# Designing an antibody Fv against ClpS

The target was ClpS, the ATP-dependent Clp protease adapter protein: MGLMNSATLPRADEDVDTRRAPETPWQTVVWNDPVNLMSYVTHVFRTYFGFSAQRAESLMLAVHHEGHAVVAEGAREQMELHVHAMHDYGLSATVRKAPE

The starting Fv, numbered sequentially along each chain: VH: QVQLQQSDAELVKPGASVKISCKASGYRFTSGILHWAKQKPEQGLEWIGYILDDSDNEKYNEKFKGKATLTADKSSSTAYMQLNSLTSEDSAVYFCKRLSRGHWGQGTTLTVSS VL: DIQMTQSPASLSVSVGETVTITCRASENTDSLGAWYQQKQGKSPQLLVYADDELLDGVPSRFSGSGSGTQYSLKINSLQSEDFGSYYCQHQQNLILTFGGGTRLEIK

Here is the predicted structure of the unmutated complex.
């Protein structure tokens, strides 16, 4: 683990042995949806992610006004699970790599 | 209206296997997450695991690894749980449950009797 | 793994009384508590989610509260239809943990 965060990128044939450096985190992004009420979106953020009322409202306002919000960041597999959860609640969501 | 309809009660012999089904209706056009739980008579609920309905992605409570196998058939909106090597300790009511809102199946009673 | 310790395990009370059921998480968690009611022979029914939000249609005599490691369900002015079992549920990273349950019996 280097101080410069110079990740040693895994080769295609070394996927099982990629524990050498931190990878760029992935994000779960929730997108605006004209069907869902703002209060419902806030409710889902509180229920699933356990956000405070204030944090959930802030993120909901970003979805509404900015068109999207990043609601989680971390390992790809976990971010994909969050996307499935958002879809189960009827929200629009995707996974992306975090920008630099 | 959302509904989860589970298969009928089963009476089986020790050592056998059984496959319990959970059919969704009313909203199965998007990805979903289905949980399974066990409840022995006069006892609490015990989480078995979940399955994502659009991939082979499952997660199990360690207690149930090797005992339970979760699968799903998207074309029929039906999830399945197979229980193997049955013993009397597997006699219980088994529930399927959606992640969102409190949608539970009606339960499937499994009786394992010699 | 997070454990949920629910108390009391059983309670015998009269119509009109107020009861409180508690769950304690083994670790400090963000607020993800839910409460279910289960009648004999039926599946659990959601009462409270996000610690303190009542599902539409649940009588206002039910209320939830909680933060950190402590979660409570309160039933004011108990009615005869309220007997049954009650369970708390915690969810984190799609792993569910249930409390041991409280059997509420009406005298």
């Amino acid at each position: 683990m280097g101080l410069m965060n110079s990740a040693t990128l895994p080769r295609a044939d070394e996927d099982v042995d990629t524990r050498r450096a931190p990878e760029t985190p992935w994000q779960t992004v929730v997108w605006n949806d004209p069907v869902n009420l703002m209060s419902y979106v806030t409710h889902v953020f509180r229920t699933y992610f356990g956000f405070s009322a204030q944090r959930a409202e802030s993120l909901m306002l970003a979805v509404h006004h900015e068109g999207h919000a990043v609601v989680a960041e971390g390992a790809r597999e976990q971010m994909e699970l969050h996307v499935h959860a958002m879809h189960d609640y009827g929200l629009s969501a995707t996974v992306r790599k975090a920008p630099e | 209206q959302v509904q989860l309809q589970q298969s009928d009660a089963e009476l089986v012999k020790p050592g056998a296997s059984v496959k319990i089904s959970c059919k969704a209706s009313g909203y199965r056009f998007t990805s979903g997450i289905l949980h399974w739980a066990k409840q022995k008579p006069e006892q609490g609920l015990e989480w078995i695991g979940y399955i994502l309905d659009d991939s082979d992605n499952e997660k199990y409570n360690e207690k149930f690894k090797g005992k339970a196998t979760l699968t799903a058939d998207k074309s029929s909106s039906t999830a399945y749980m197979q229980l193997n090597s049955l013993t009397s300790e597997d006699s219980a009511v088994y529930f399927c449950k959606r992640l969102s809102r409190g949608h539970w199946g009606q339960g499937t009673t499994l009786t394992v009797s010699s | 793994d997070i454990q949920m310790t629910q108390s009391p395990a059983s309670l015998s009370v009269s119509v009109g009384e107020t009861v409180t059921i508690t769950c304690r998480a083994s670790e400090n968690t963000d607020s993800l508590g839910a409460w279910y009611q289960q009648k004999q022979g039926k599946s659990p029914q959601l009462l409270v989610y996000a610690d303190d939000e009542l599902l539409d249609g649940v009588p206002s005599r039910f209320s939830g509260s909680g933060s950190g490691t402590q979660y409570s369900l309160k039933i004011n002015s108990l009615q005869s239809e309220d007997f049954g079992s009650y369970y708390c549920q915690h969810q984190q990273n799609l792993i569910l943990t249930f409390g041991g349950g409280t059997r509420l019996e009406i005298k």

All structures and outcomes here were predicted by computer, and none was measured.

## The faces opposite Y48, L81 and D88

The first mutant combined VL Y49R and VL Q91N. Y49 had rested against ClpS H43, and Q91 had grazed ClpS Y48. The pair was predicted to strongly disfavor complex formation. No reliable binding arrangement emerged, leaving the fault unassigned.

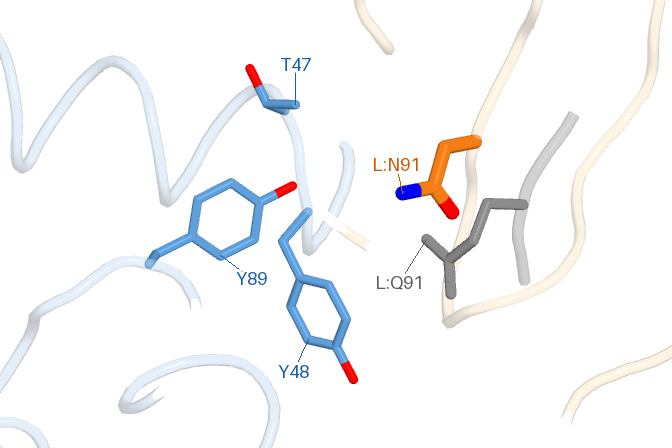
VL Q91N near ClpS T47, Y48 and Y89, with the old side chain gray, the new orange and the target blue. Only one of the repeated predictions is pictured each time, with dashes for its possible hydrogen bonds; the text counts only contacts that most of the models share.

VH Y50L replaced a tyrosine that lay against ClpS L81. Predicted binding was looser than the parent's, and the Fv could not be placed with confidence. Leucine is hydrophobic too, but probably could not supply the ring's reach and flat surface.

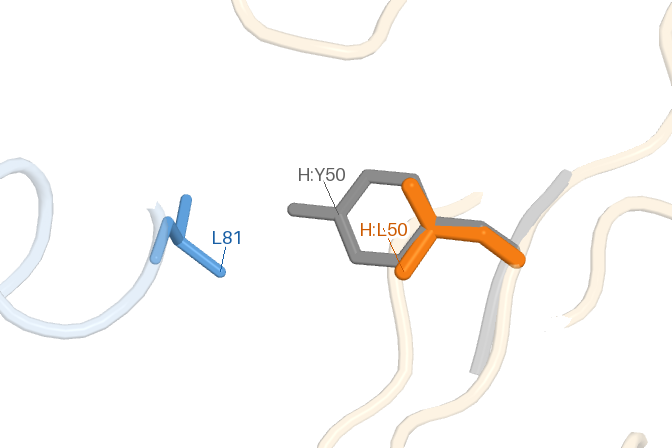
VH Y50L beside ClpS L81, overlaid on the parent's pose.

VH G32S and VH R101E changed residues that only brushed ClpS D88 and Y89, respectively. This mutant outperformed the parent in predicted binding and replaced it. S32 still brushed D88, while E101 made no lasting contact. VL A50 now met ClpS R46 and VL Q91 hydrogen-bonded to the ClpS Y48 backbone, although VH D54 lost its hydrogen bond to ClpS H84. The benefit seemed indirect and could not be credited to either change alone.

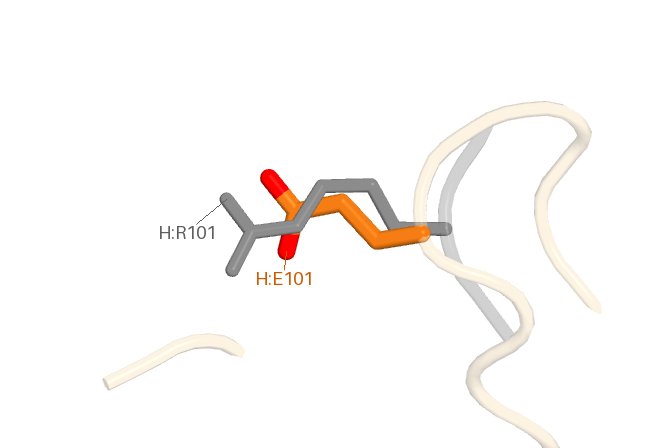
VH R101E, with no ClpS residue close enough to draw.

Next came VH I33V with VH S100M. I33 had contacted ClpS H84, A85 and D88, bonding to D88 through its backbone; S100 had hydrogen-bonded to D88 and leaned on Y89. Predicted affinity fell sharply, and no dependable pose was found. Valine offers less nonpolar surface and methionine lacks serine's hydroxyl, so either could have mattered.

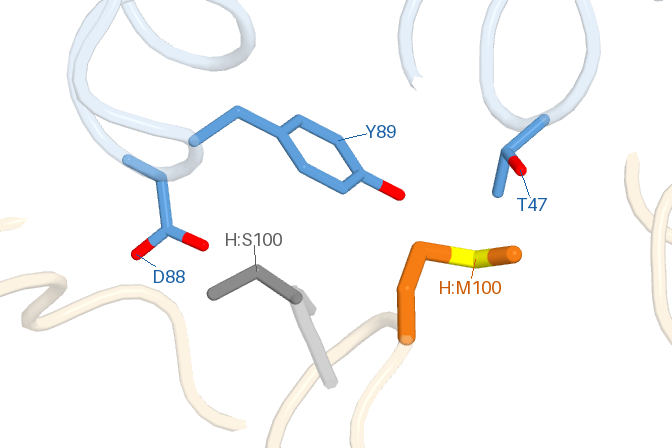
VH S100M near ClpS T47, D88 and Y89, overlaid on the parent's pose.

## The light-chain rim and the base of CDR-H3

VL L32T was paired with VL N93G. L32 had covered ClpS F49 and G50, and N93 had hydrogen-bonded to ClpS Q78. With these changes, modelled binding appeared about the same, and the parent stayed. The Fv shifted: T32 touched R46 and hydrogen-bonded to T47, G93 made a backbone bond with Y48, and VL D51 formed a salt bridge with R46. Losses, including VH Y50's contact with L81, apparently offset the gains.

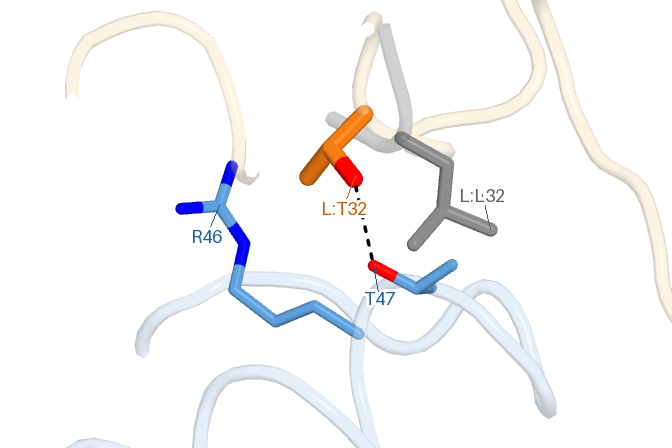
VL L32T near ClpS R46 and T47, with the parent overlaid on the mutant's pose.

VH G102K altered a CDR-H3 glycine that had no stable contact with ClpS. It was predicted to strongly favor complex formation, and the mutant became the parent. K102 also stayed clear of the target, but VH R98 now nestled against ClpS D88. Replacing a flexible glycine may have steadied the loop, though the contacts did not explain so large a gain.

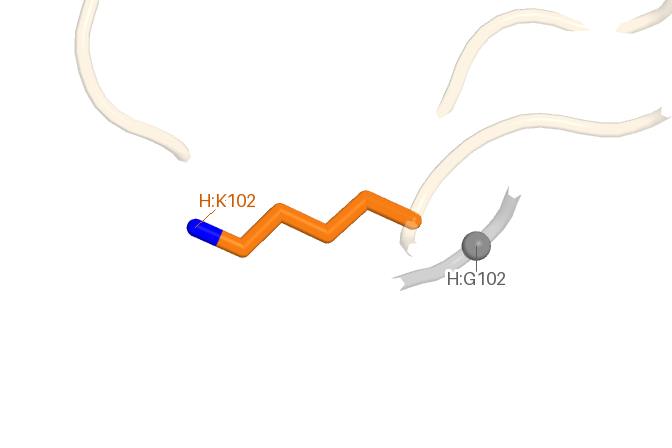
VH G102K, with no ClpS residue within drawing range.

VL S31G came with VL L32V. S31 had skimmed ClpS G50, while L32 lay across Y48, F49 and G50. Binding was predicted to be tighter, so both changes were kept. G31 made no persistent contact and V32 touched only G50. Smaller residues may have fitted this edge more comfortably, but the contacts gave no clear reason.

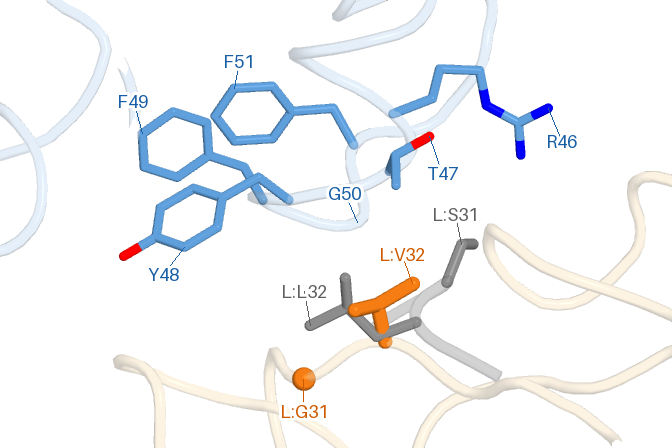
VL L32V and VL S31G beside ClpS residues R46 through F51.

## Around ClpS R46 and G50

VH S100I and VL D52A removed, respectively, a hydroxyl within bonding reach of ClpS D88 and a carboxylate salt-bridged to ClpS R46. The mutant fell far short of the parent in predicted binding, and its placement was uncertain. Neither nonpolar replacement could make such side-chain bonds, and isoleucine may also have been too bulky.

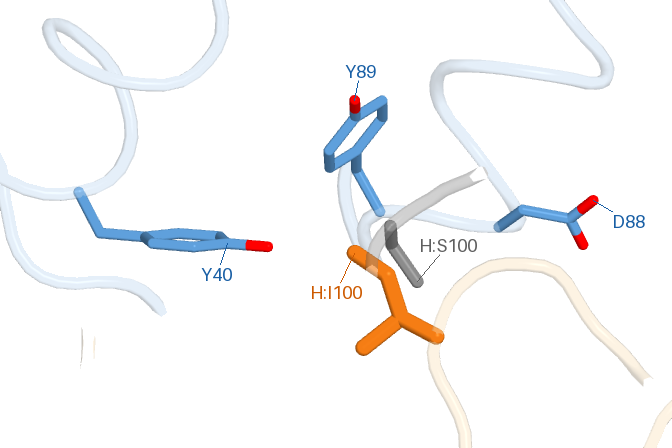
VH S100I near ClpS Y40, D88 and Y89.

The next mutant carried VH S31G and VL V32P. The serine had touched ClpS H87, and the valine G50. Computed affinity worsened. G31 only grazed H84, while P32 spread over T47, Y48 and G50. Losing the H87 contact, or constraining the light-chain loop with proline, may have outweighed that broader footprint.

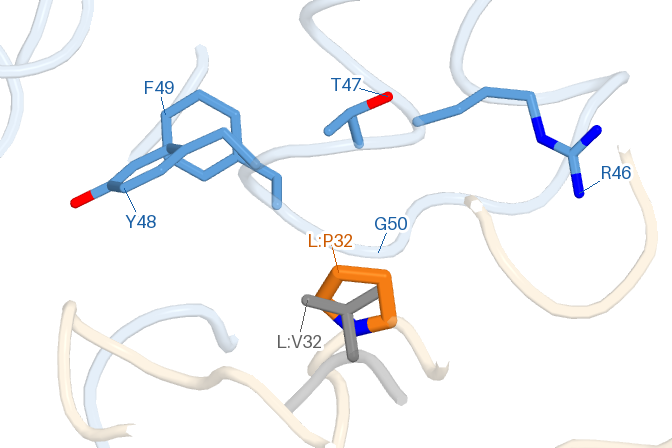
VL V32P beside ClpS R46, T47, Y48, F49 and G50.

VL E53I accompanied VL Q91E. E53 had formed a salt bridge with ClpS R46, and Q91 had lain against ClpS Y48, bonding to its backbone. With both changes, predicted binding was greatly diminished, and no credible pose resulted. Isoleucine cannot pair with arginine's charge, and glutamate, unlike glutamine, normally cannot donate a hydrogen bond to a backbone carbonyl. Either loss was a plausible cause.

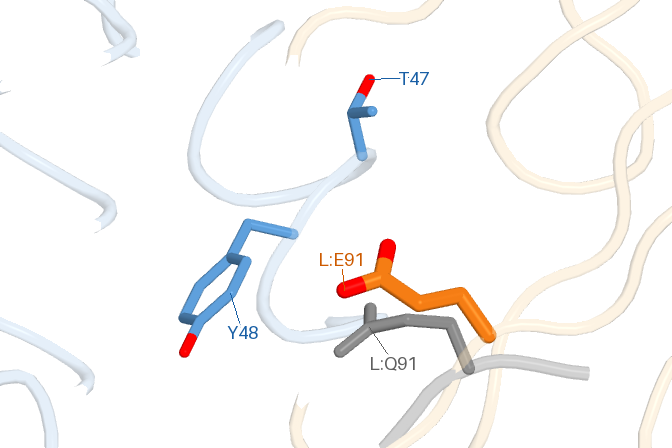
VL Q91E near ClpS T47 and Y48.

VL D52S changed the other salt-bridge partner of ClpS R46, this time alone. It was predicted to leave complex formation essentially unaffected and was not adopted. S52 scarcely reached R46, so this bridge seemed dispensable, perhaps because VL E53 remained. That pointed toward VH S100I as the likelier problem in the mutant containing VL D52A.

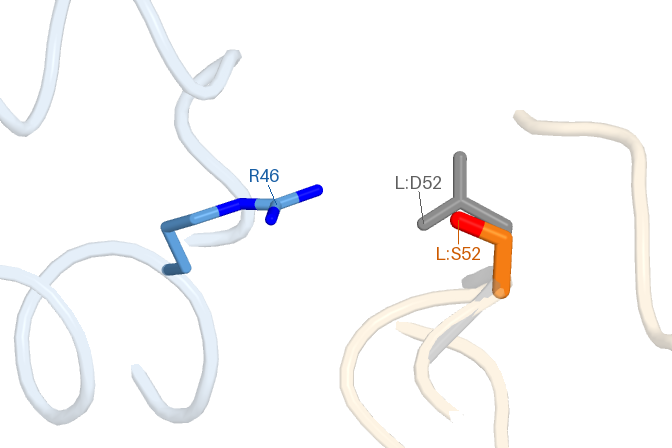
VL D52S beside ClpS R46.

VH R28Y changed a residue with no regular target contact, while VL V32S replaced the valine against ClpS G50. Predicted binding was much looser. Y28 remained out of contact, S32 hydrogen-bonded to the T47 backbone, and the Fv moved, separating VH S31 from ClpS H87. The displacement may have been costly, but polarity at VL 32 was not enough to explain it, since threonine had been tolerated in another background.

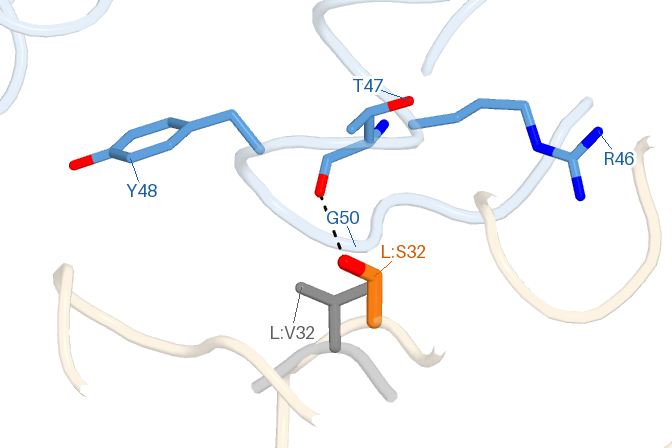
VL V32S near ClpS R46, T47, Y48 and G50.

## Across the ClpS helices

VH R98T removed the arginine salt-bridged to ClpS D88, and VL Y49I removed the ring against ClpS H43. The mutant underperformed the parent in predicted binding. T98 lost touch with the target, and I49 met T47, as did VL V32 and A50. VH S100 lost its bond to the D88 backbone, while VH S31 and L99 parted from H87 and Y48, respectively. The new T47 contacts probably could not repay these losses.

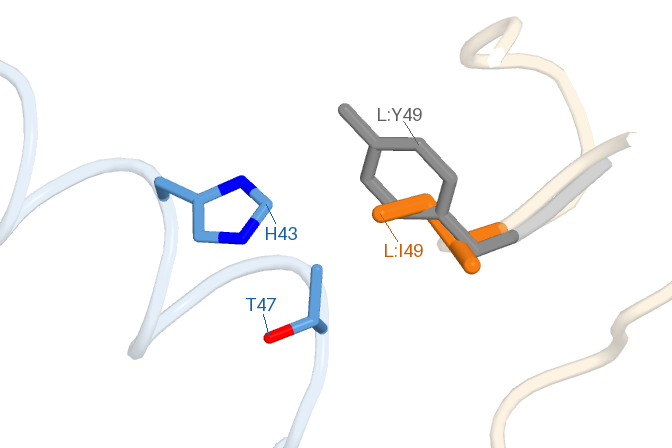
VL Y49I near ClpS H43 and T47.

VH Y50F removed only the hydroxyl from the tyrosine against ClpS L81. Predicted affinity was maintained, and the parent was retained. F50 still covered L81. Together with the leucine result, this suggested that the aromatic ring mattered and its hydroxyl did not.

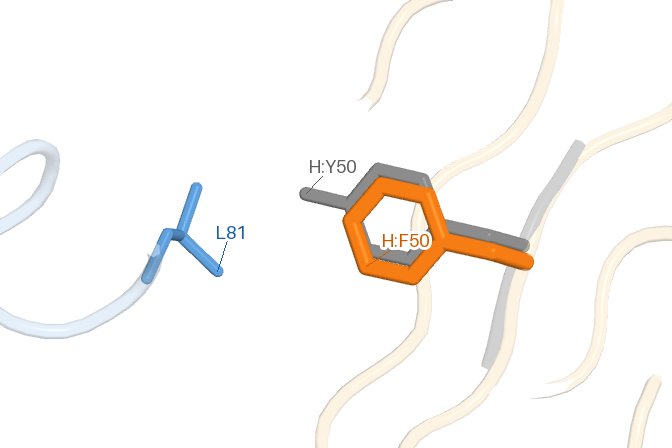
VH Y50F beside ClpS L81.

VH S32L enlarged a residue at the fringe of ClpS D88, and VH L52Q made a contact with ClpS H84 polar. With this pair, modelled binding appeared much weaker. L32 still only brushed D88, and Q52 reached L81 and H84. However, the Fv shifted, taking VH I33 off H84 and VH L99 off A85 and D88. Disturbed nonpolar contacts were the likely cost, whichever change caused them.

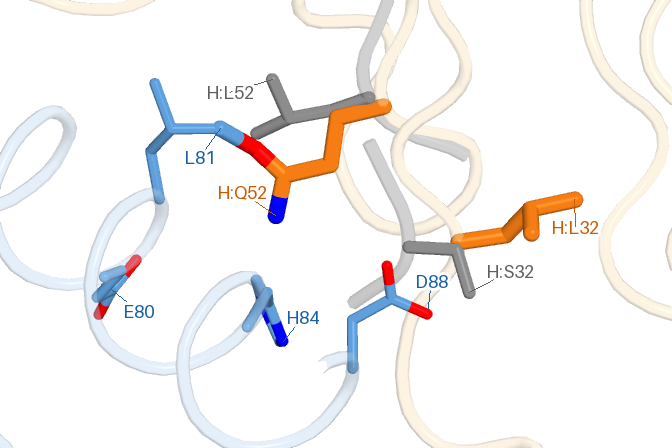
VH L52Q and VH S32L near ClpS E80, L81, H84 and D88, with the parent overlaid on the mutant's pose.

VL D52N neutralized a salt-bridge partner of ClpS R46, and VL Q91F replaced the amide bonded to the ClpS Y48 backbone. The pair was predicted to strongly disfavor complex formation, and yielded no trustworthy pose. Because serine had been tolerated at VL 52, suspicion fell mainly on phenylalanine, which is bulky and cannot make glutamine's hydrogen bond.

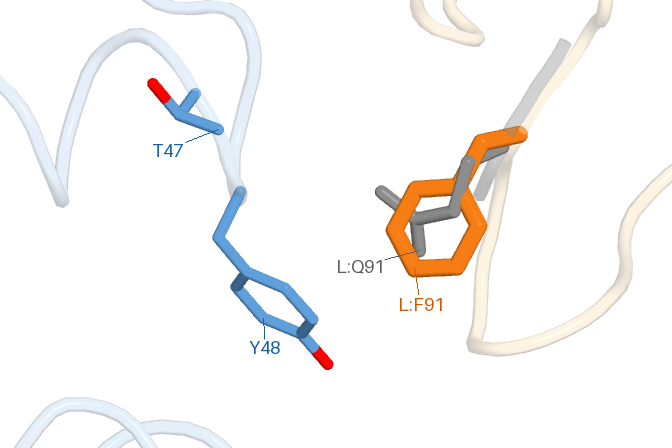
VL Q91F near ClpS T47 and Y48, overlaid on the parent's pose.

## What ClpS asks of a binder

The best design carried VH G32S, R101E and G102K with VL S31G and L32V. It had a confidently modelled interface and was predicted to bind far better than the start.

Its sequence was: VH: QVQLQQSDAELVKPGASVKISCKASGYRFTSSILHWAKQKPEQGLEWIGYILDDSDNEKYNEKFKGKATLTADKSSSTAYMQLNSLTSEDSAVYFCKRLSEKHWGQGTTLTVSS VL: DIQMTQSPASLSVSVGETVTITCRASENTDGVGAWYQQKQGKSPQLLVYADDELLDGVPSRFSGSGSGTQYSLKINSLQSEDFGSYYCQHQQNLILTFGGGTRLEIK

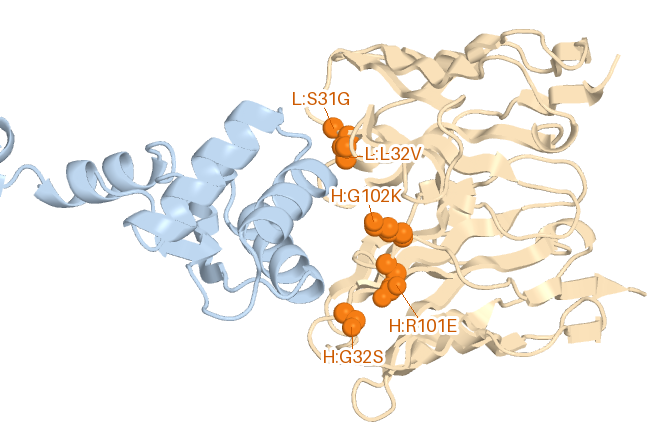
The final complex, with ClpS pale blue, the Fv pale orange and side chains that differ from the start as orange spheres.

The predictions favored surrounding ClpS D88 with a positive charge at VH 98, a small hydroxyl at VH 100 and the backbone of VH I33. Nonpolar VH I33, L52 and L99 covered the neighboring helical surface, VH S31 met H87, and L81 was best served by an aromatic ring at VH 50.

On the light chain, they favored glutamine at VL 91 for ClpS Y48, tyrosine at VL 49 for H43, compact valine at VL 32 for G50, and an acid at VL 53 for R46; the acid at VL 52 was optional. Away from the target, lysine was strongly preferred to glycine at VH 102.

The predictions argued against leucine at VH 50, bulky nonpolar residues at VH 100, replacing VL Q91, and trading established contacts for new ones. Apart from VH 50, VH 102 and VL 52, these preferences rested on paired changes or modelled contacts and remained tentative.